# Mutations in a minibinder against a bacterial transposase

The target was a bacterial transposase IS116/IS110/IS902 C-terminal domain-containing protein.

Target sequence: MTIGTRLTEVENQIAQAIDAHPDGAIVRSLPGMGTTLAAEFLAAAGGLERFPTPGALASAAGLAPVLQQSGKMNYQRRSYAGNRALKRVFYQSSFCALQHDELSRTFYDRKRKEGKRHHQALIALARRRINVLHAMLRTRTEFHRPTTGAAAA

Starting binder sequence: DDDDDDDDDRDRRRLRRLLRRVTILFKLALAQARSDRGEIDRLERQARRLKRVALRIVPSPLMKRLIRDVFAFVFRQIRARRRQ

All structures and binding outcomes described here were predicted by computation rather than measured.

## 1. Positions 15, 18 and 22

The first binder mutant carried phenylalanine in place of Leu15, arginine in place of Leu18 and alanine in place of Val22. On the target, Leu15 had grazed Ile3, Leu18 had rested against Arg6, Leu7 and Val10, and Val22 had touched Val10. The calculation strongly disfavored this mutant and found no reliable pose. Arginine may have suited the largely nonpolar patch poorly, although its effect was not isolated.

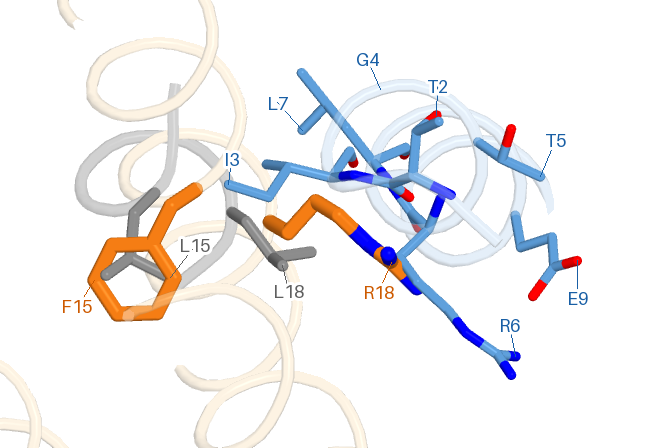
Arginine in place of Leu18 and phenylalanine in place of Leu15, overlaid on the earlier pose, with old side chains gray, new ones orange and target residues, including Ile3, Arg6 and Leu7, blue. Dashes in these pictures mark polar contacts in a single prediction; the description keeps to bonds found in a majority of the models.

## 2. Positions 28 and 49

The starting design received tyrosine in place of Leu28, which had contacted target Ala39, Leu42 and Ala43, and alanine in place of Arg49, which had lain near the like-charged target Arg6. The modelled interaction became far weaker. No dependable complex emerged, possibly because the aromatic ring was too bulky for the leucine site.

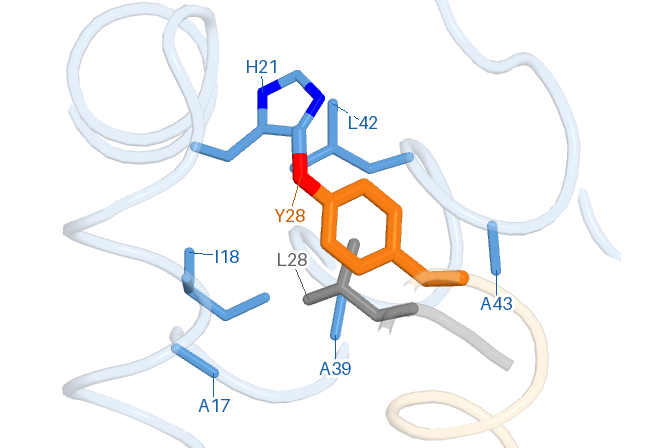
Tyrosine in place of Leu28, with target Ala39, Leu42 and Ala43.

## 3. Positions 18 and 58

Glutamine in place of Leu18 was paired with methionine in place of Val58. The leucine had covered target Arg6, Leu7 and Val10, while the valine, in a loop, had touched target Ile3. This pair was heavily disfavored relative to the start, and its placement was uncertain. A polar residue at position 18 was again a plausible cause.

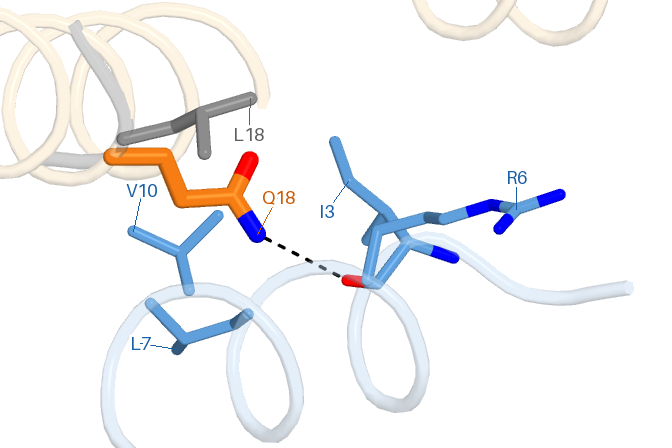
Glutamine in place of Leu18, with target Ile3, Arg6, Leu7 and Val10.

## 4. Positions 28 and 49

Tyrosine in place of Leu28, beside target Ala39, Leu42 and Ala43, was now combined with aspartate in place of Arg49, near target Arg6. The predicted interaction was much weaker than at the start, with no well-defined pose. Both neutral and acidic residues at position 49 had now given this result, casting suspicion on the shared tyrosine.

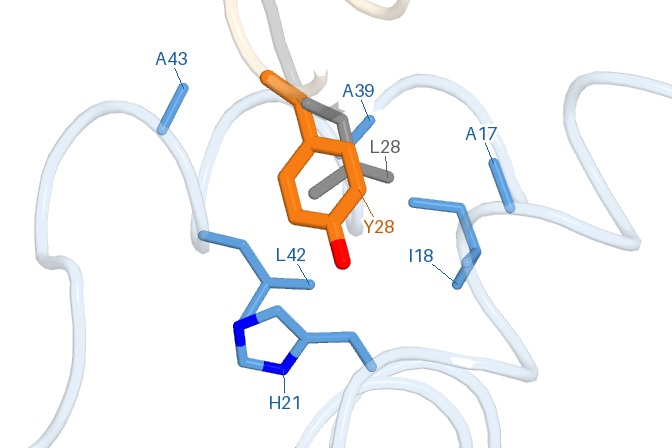
Tyrosine in place of Leu28, with target Ala17, Ile18, Ala39 and Leu42.

## 5. Positions 25 and 57

This mutant had threonine in place of Leu25, which had lain against target Gln13 and Ile14, and histidine in place of Ile57, which had met target Ile3. It was strongly disfavored by the calculation, leaving the starting design as the current lead. The binder could not be placed reliably, perhaps because both mutations made nonpolar contacts more polar.

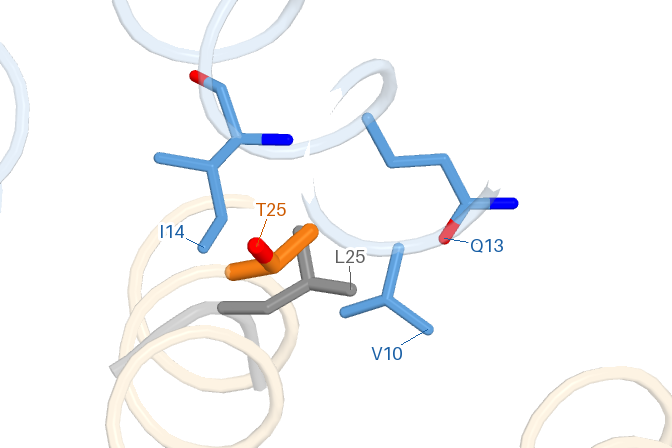
Threonine in place of Leu25, with target Val10, Gln13 and Ile14.

## 6. Positions 21, 32 and 53

The mutations were lysine in place of Arg21, leucine in place of Gln32 and tyrosine in place of Val53. Arg21 had formed a salt bridge with target Glu11 amid Leu7, Ile14 and Thr36, while Gln32 had touched target His21 and Val53 target Arg6. The modelled interaction grew stronger, and this mutant became the current lead.

Lys21 kept the salt bridge and hydrogen-bonded to target Thr36. Leu32 added target Ala17 and Ala20, and Tyr53 hydrogen-bonded to the target backbone at Met1 and Thr2. Binder Leu28 also traded target Leu42 for Ala17. Broader nonpolar coverage or the new hydrogen bonds could have contributed.

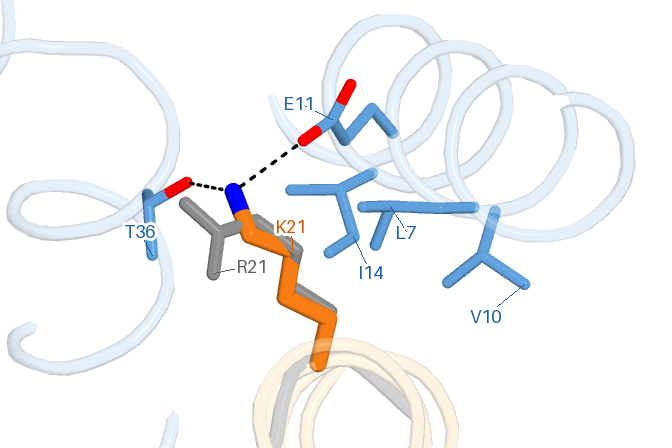
Lysine in place of Arg21, with target Leu7, Glu11, Ile14 and Thr36.

## 7. Positions 18 and 28

Asparagine in place of Leu18 accompanied arginine in place of Leu28. The former leucine had contacted target Arg6, Leu7 and Val10, and the latter target Ala17, Ile18 and Ala39. Against the current lead, the modelled interaction weakened sharply. No trustworthy pose was obtained, probably because burying polar or charged groups at these hydrophobic sites was costly.

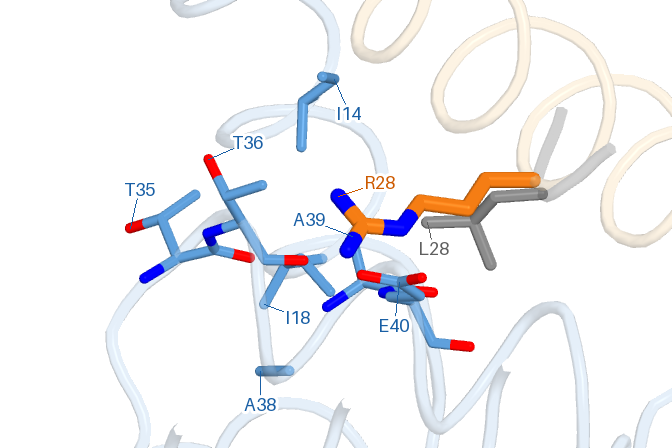
Arginine in place of Leu28, overlaid on the earlier pose, with target Ile14, Ile18, Ala39 and Glu40.

## 8. Positions 14 and 20

The binder's first helix received leucine in place of Arg14, which had touched target Ile3, and phenylalanine in place of Arg20, which had lain against target Arg88. The calculation favored this mutant, and both mutations were carried forward. Leu14 retained the Ile3 contact, while Phe20 met target Glu40 and Arg88. A nonpolar partner for Ile3 may have helped, as may reduced charge repulsion.

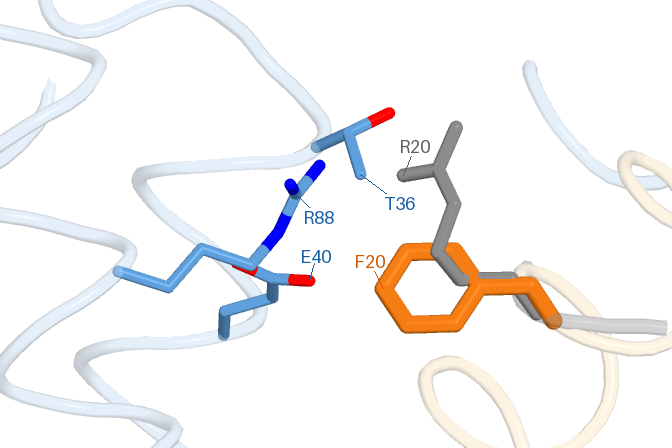
Phenylalanine in place of Arg20, with target Thr36, Glu40 and Arg88.

## 9. Positions 18 and 50

Next came phenylalanine in place of Leu18 and valine in place of Leu50. Both leucines had touched target Arg6, and Leu18 also target Leu7 and Val10. The modelled interaction was essentially unchanged, so the current lead stood. Phe18 kept its neighbours and reached target Ile3, but binder Asp11 lost Ile3 and Val50 made no lasting contact. Position 18 apparently tolerated a larger hydrophobic residue.

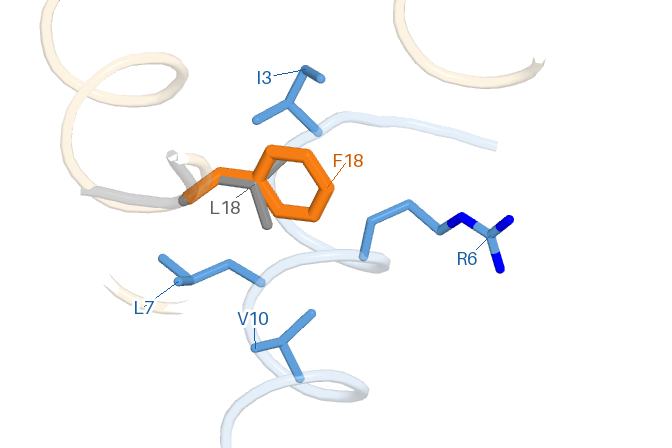
Phenylalanine in place of Leu18, with target Ile3, Arg6, Leu7 and Val10.

## 10. Positions 31 and 57

Valine in place of Ala31, which had lacked a steady target contact, was combined with leucine in place of Ile57, a neighbour of target Ile3. A stronger modelled interaction made this mutant the current lead. Val31 reached target Ala43 and Leu57 spanned target Thr2 and Ile3, although binder Leu25 lost target Val10. The gain plausibly came from added packing at the ends of the interface.

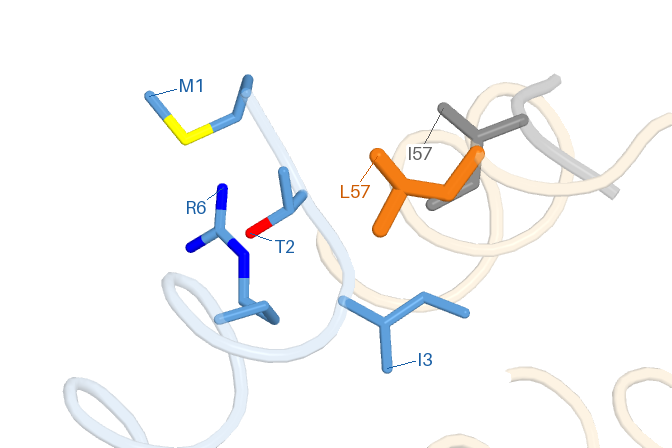
Leucine in place of Ile57, with target Met1, Thr2, Ile3 and Arg6.

## 11. Positions 11 and 46

This mutant carried leucine in place of Asp11, which had touched target Ile3, and lysine in place of Gln46, which had hydrogen-bonded to target Gln13. The calculation showed no clear preference, and neither mutation was kept. Each new residue reproduced its predecessor's contact, which may explain the tie.

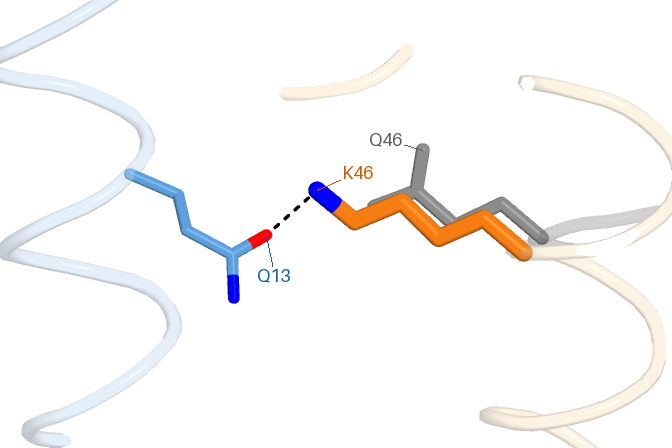
Lysine in place of Gln46, with target Gln13.

## 12. Positions 17 and 27

Tryptophan in place of Arg17 was tested with leucine in place of Lys27. Arg17 had only brushed target Leu7 and Glu11, and Lys27 target Ala43. The calculation disfavored the pair relative to the current lead. Trp17 settled against target Leu7, and binder Tyr53 hydrogen-bonded to target Arg6. However, binder Gln46 lost its bond to target Gln13 and Leu57 left target Ile3, losses that may have outweighed the gains.

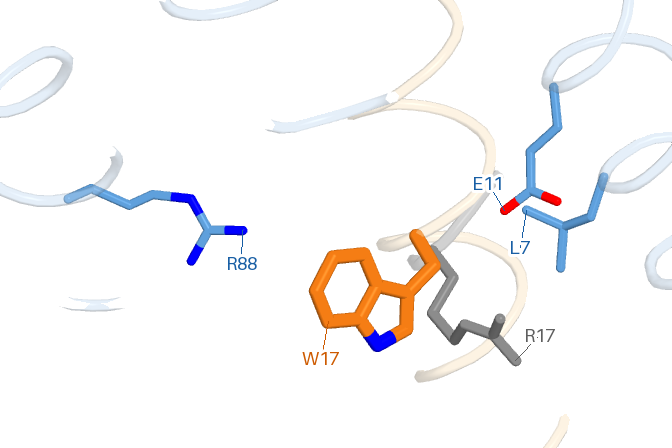
Tryptophan in place of Arg17, with target Leu7, Glu11 and Arg88.

## 13. Positions 14 and 31

The current lead received asparagine in place of Leu14, next to target Ile3, and methionine in place of Val31, next to target Ala43. The modelled interaction weakened, and the mutant was set aside. Both contacts persisted and Met31 added target Leu42 and Gly46, so contacts alone did not explain the decline. A polar amide may have been a poorer partner for Ile3.

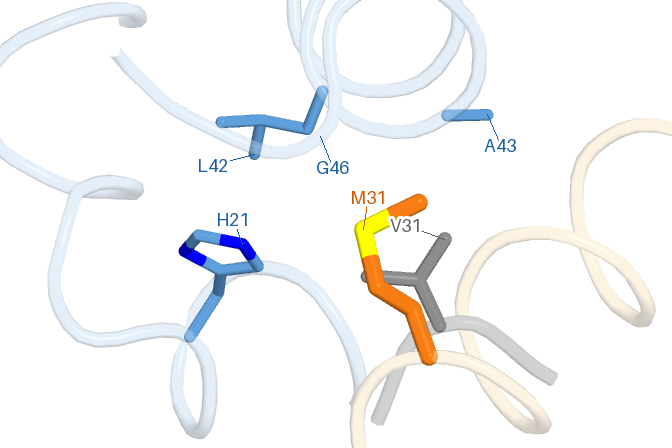
Methionine in place of Val31, with target Leu42, Ala43 and Gly46.

## 14. Positions 32 and 59

Isoleucine in place of Leu32 accompanied serine in place of Pro59. Leu32 had contacted target Ala17, Ala20 and His21, whereas the loop proline had no regular target partner. Neither favored nor disfavored by the calculation, the mutant was not adopted. Ile32 kept the same neighbours and Ser59 gained none, suggesting that either branched side chain served at position 32.

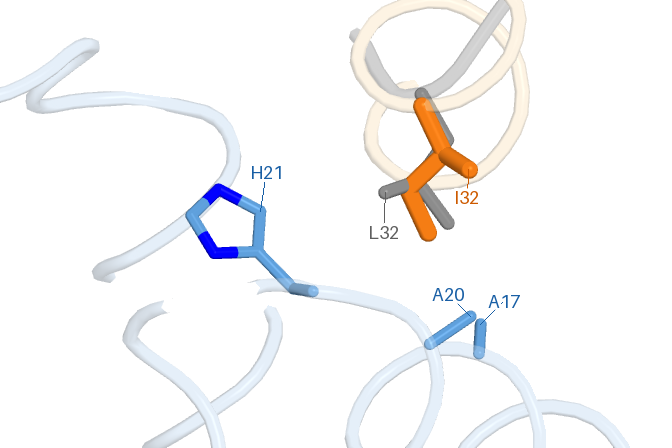
Isoleucine in place of Leu32, with target Ala17, Ala20 and His21.

## 15. Positions 20 and 53

The mutations were arginine in place of Phe20, by then against target Thr36 and Arg88, and glutamine in place of Tyr53, against target Arg6. Predicted binding stayed level, and the current lead was retained. Arg20 formed a salt bridge with target Glu40, perhaps offsetting repulsion from nearby Arg88. Gln53 hydrogen-bonded to target Arg6, and binder Leu25 regained target Val10. Neither aromatic ring appeared essential.

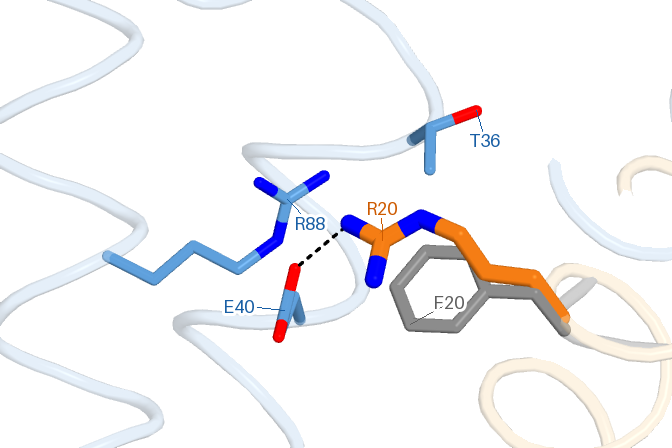
Arginine in place of Phe20, with target Thr36, Glu40 and Arg88.

## 16. Positions 11 and 28

Asparagine in place of Asp11, which had touched target Ile3, was paired with methionine in place of Leu28, which had sat among target Ala17, Ile18, Ala39 and Leu42. The modelled interaction was weaker than that of the current lead. Asn11 kept its contact and Met28 added target His21. Binder Ile24 gained target Ile14 and Tyr53 hydrogen-bonded to target Arg6, but Gln46 and Leu57 lost target Gln13 and Ile3, respectively. The longer methionine may have shifted the binder.

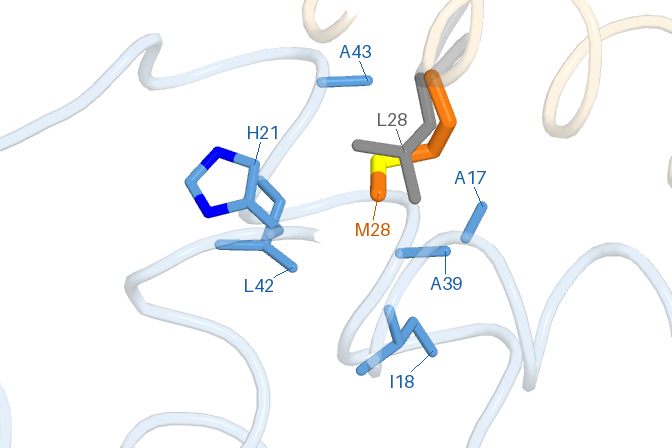
Methionine in place of Leu28, with target Ala17, Ile18, His21, Ala39 and Leu42.

## The best design and the target's preferences

Mutant 10 was the best overall, with a far stronger modelled interaction than the start. It combined Leu14, Phe20, Lys21, Val31, Leu32, Tyr53 and Leu57, accumulated from mutants 6, 8 and 10.

Final binder sequence: DDDDDDDDDRDRRLLRRLLFKVTILFKLALVLARSDRGEIDRLERQARRLKRYALRLVPSPLMKRLIRDVFAFVFRQIRARRRQ

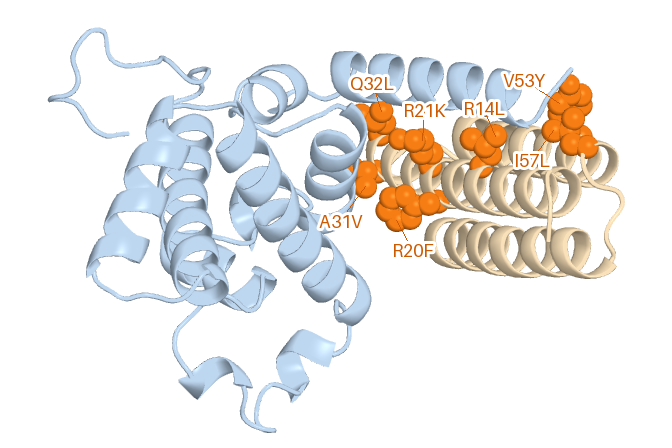
The final complex, with the target pale blue, the binder pale orange and side chains that differ from the start as orange spheres.

The predictions favored a hydrophobic face along the binder's first helix: leucine or phenylalanine at position 18 against target Leu7 and Val10, Val22 on target Val10, Leu25 on target Ile14, and Leu28 between target Ile18 and Ala39. Within this face, a positive residue at position 21 paired with target Glu11. Favored mutants extended the face with aliphatic residues at positions 14 and 57 near target Ile3, at 31 near target Ala43, and at 32 near target Ala17 and Ala20. On the second helix, glutamine or lysine at position 46 hydrogen-bonded to target Gln13. Binder positions 11, 20 and 53 accepted varied chemistry.

The calculations argued against polar or charged residues at binder positions 18, 25 and 28, and against tyrosine or, less severely, methionine at 28. Because mutations were always made together, these individual preferences remain inferences.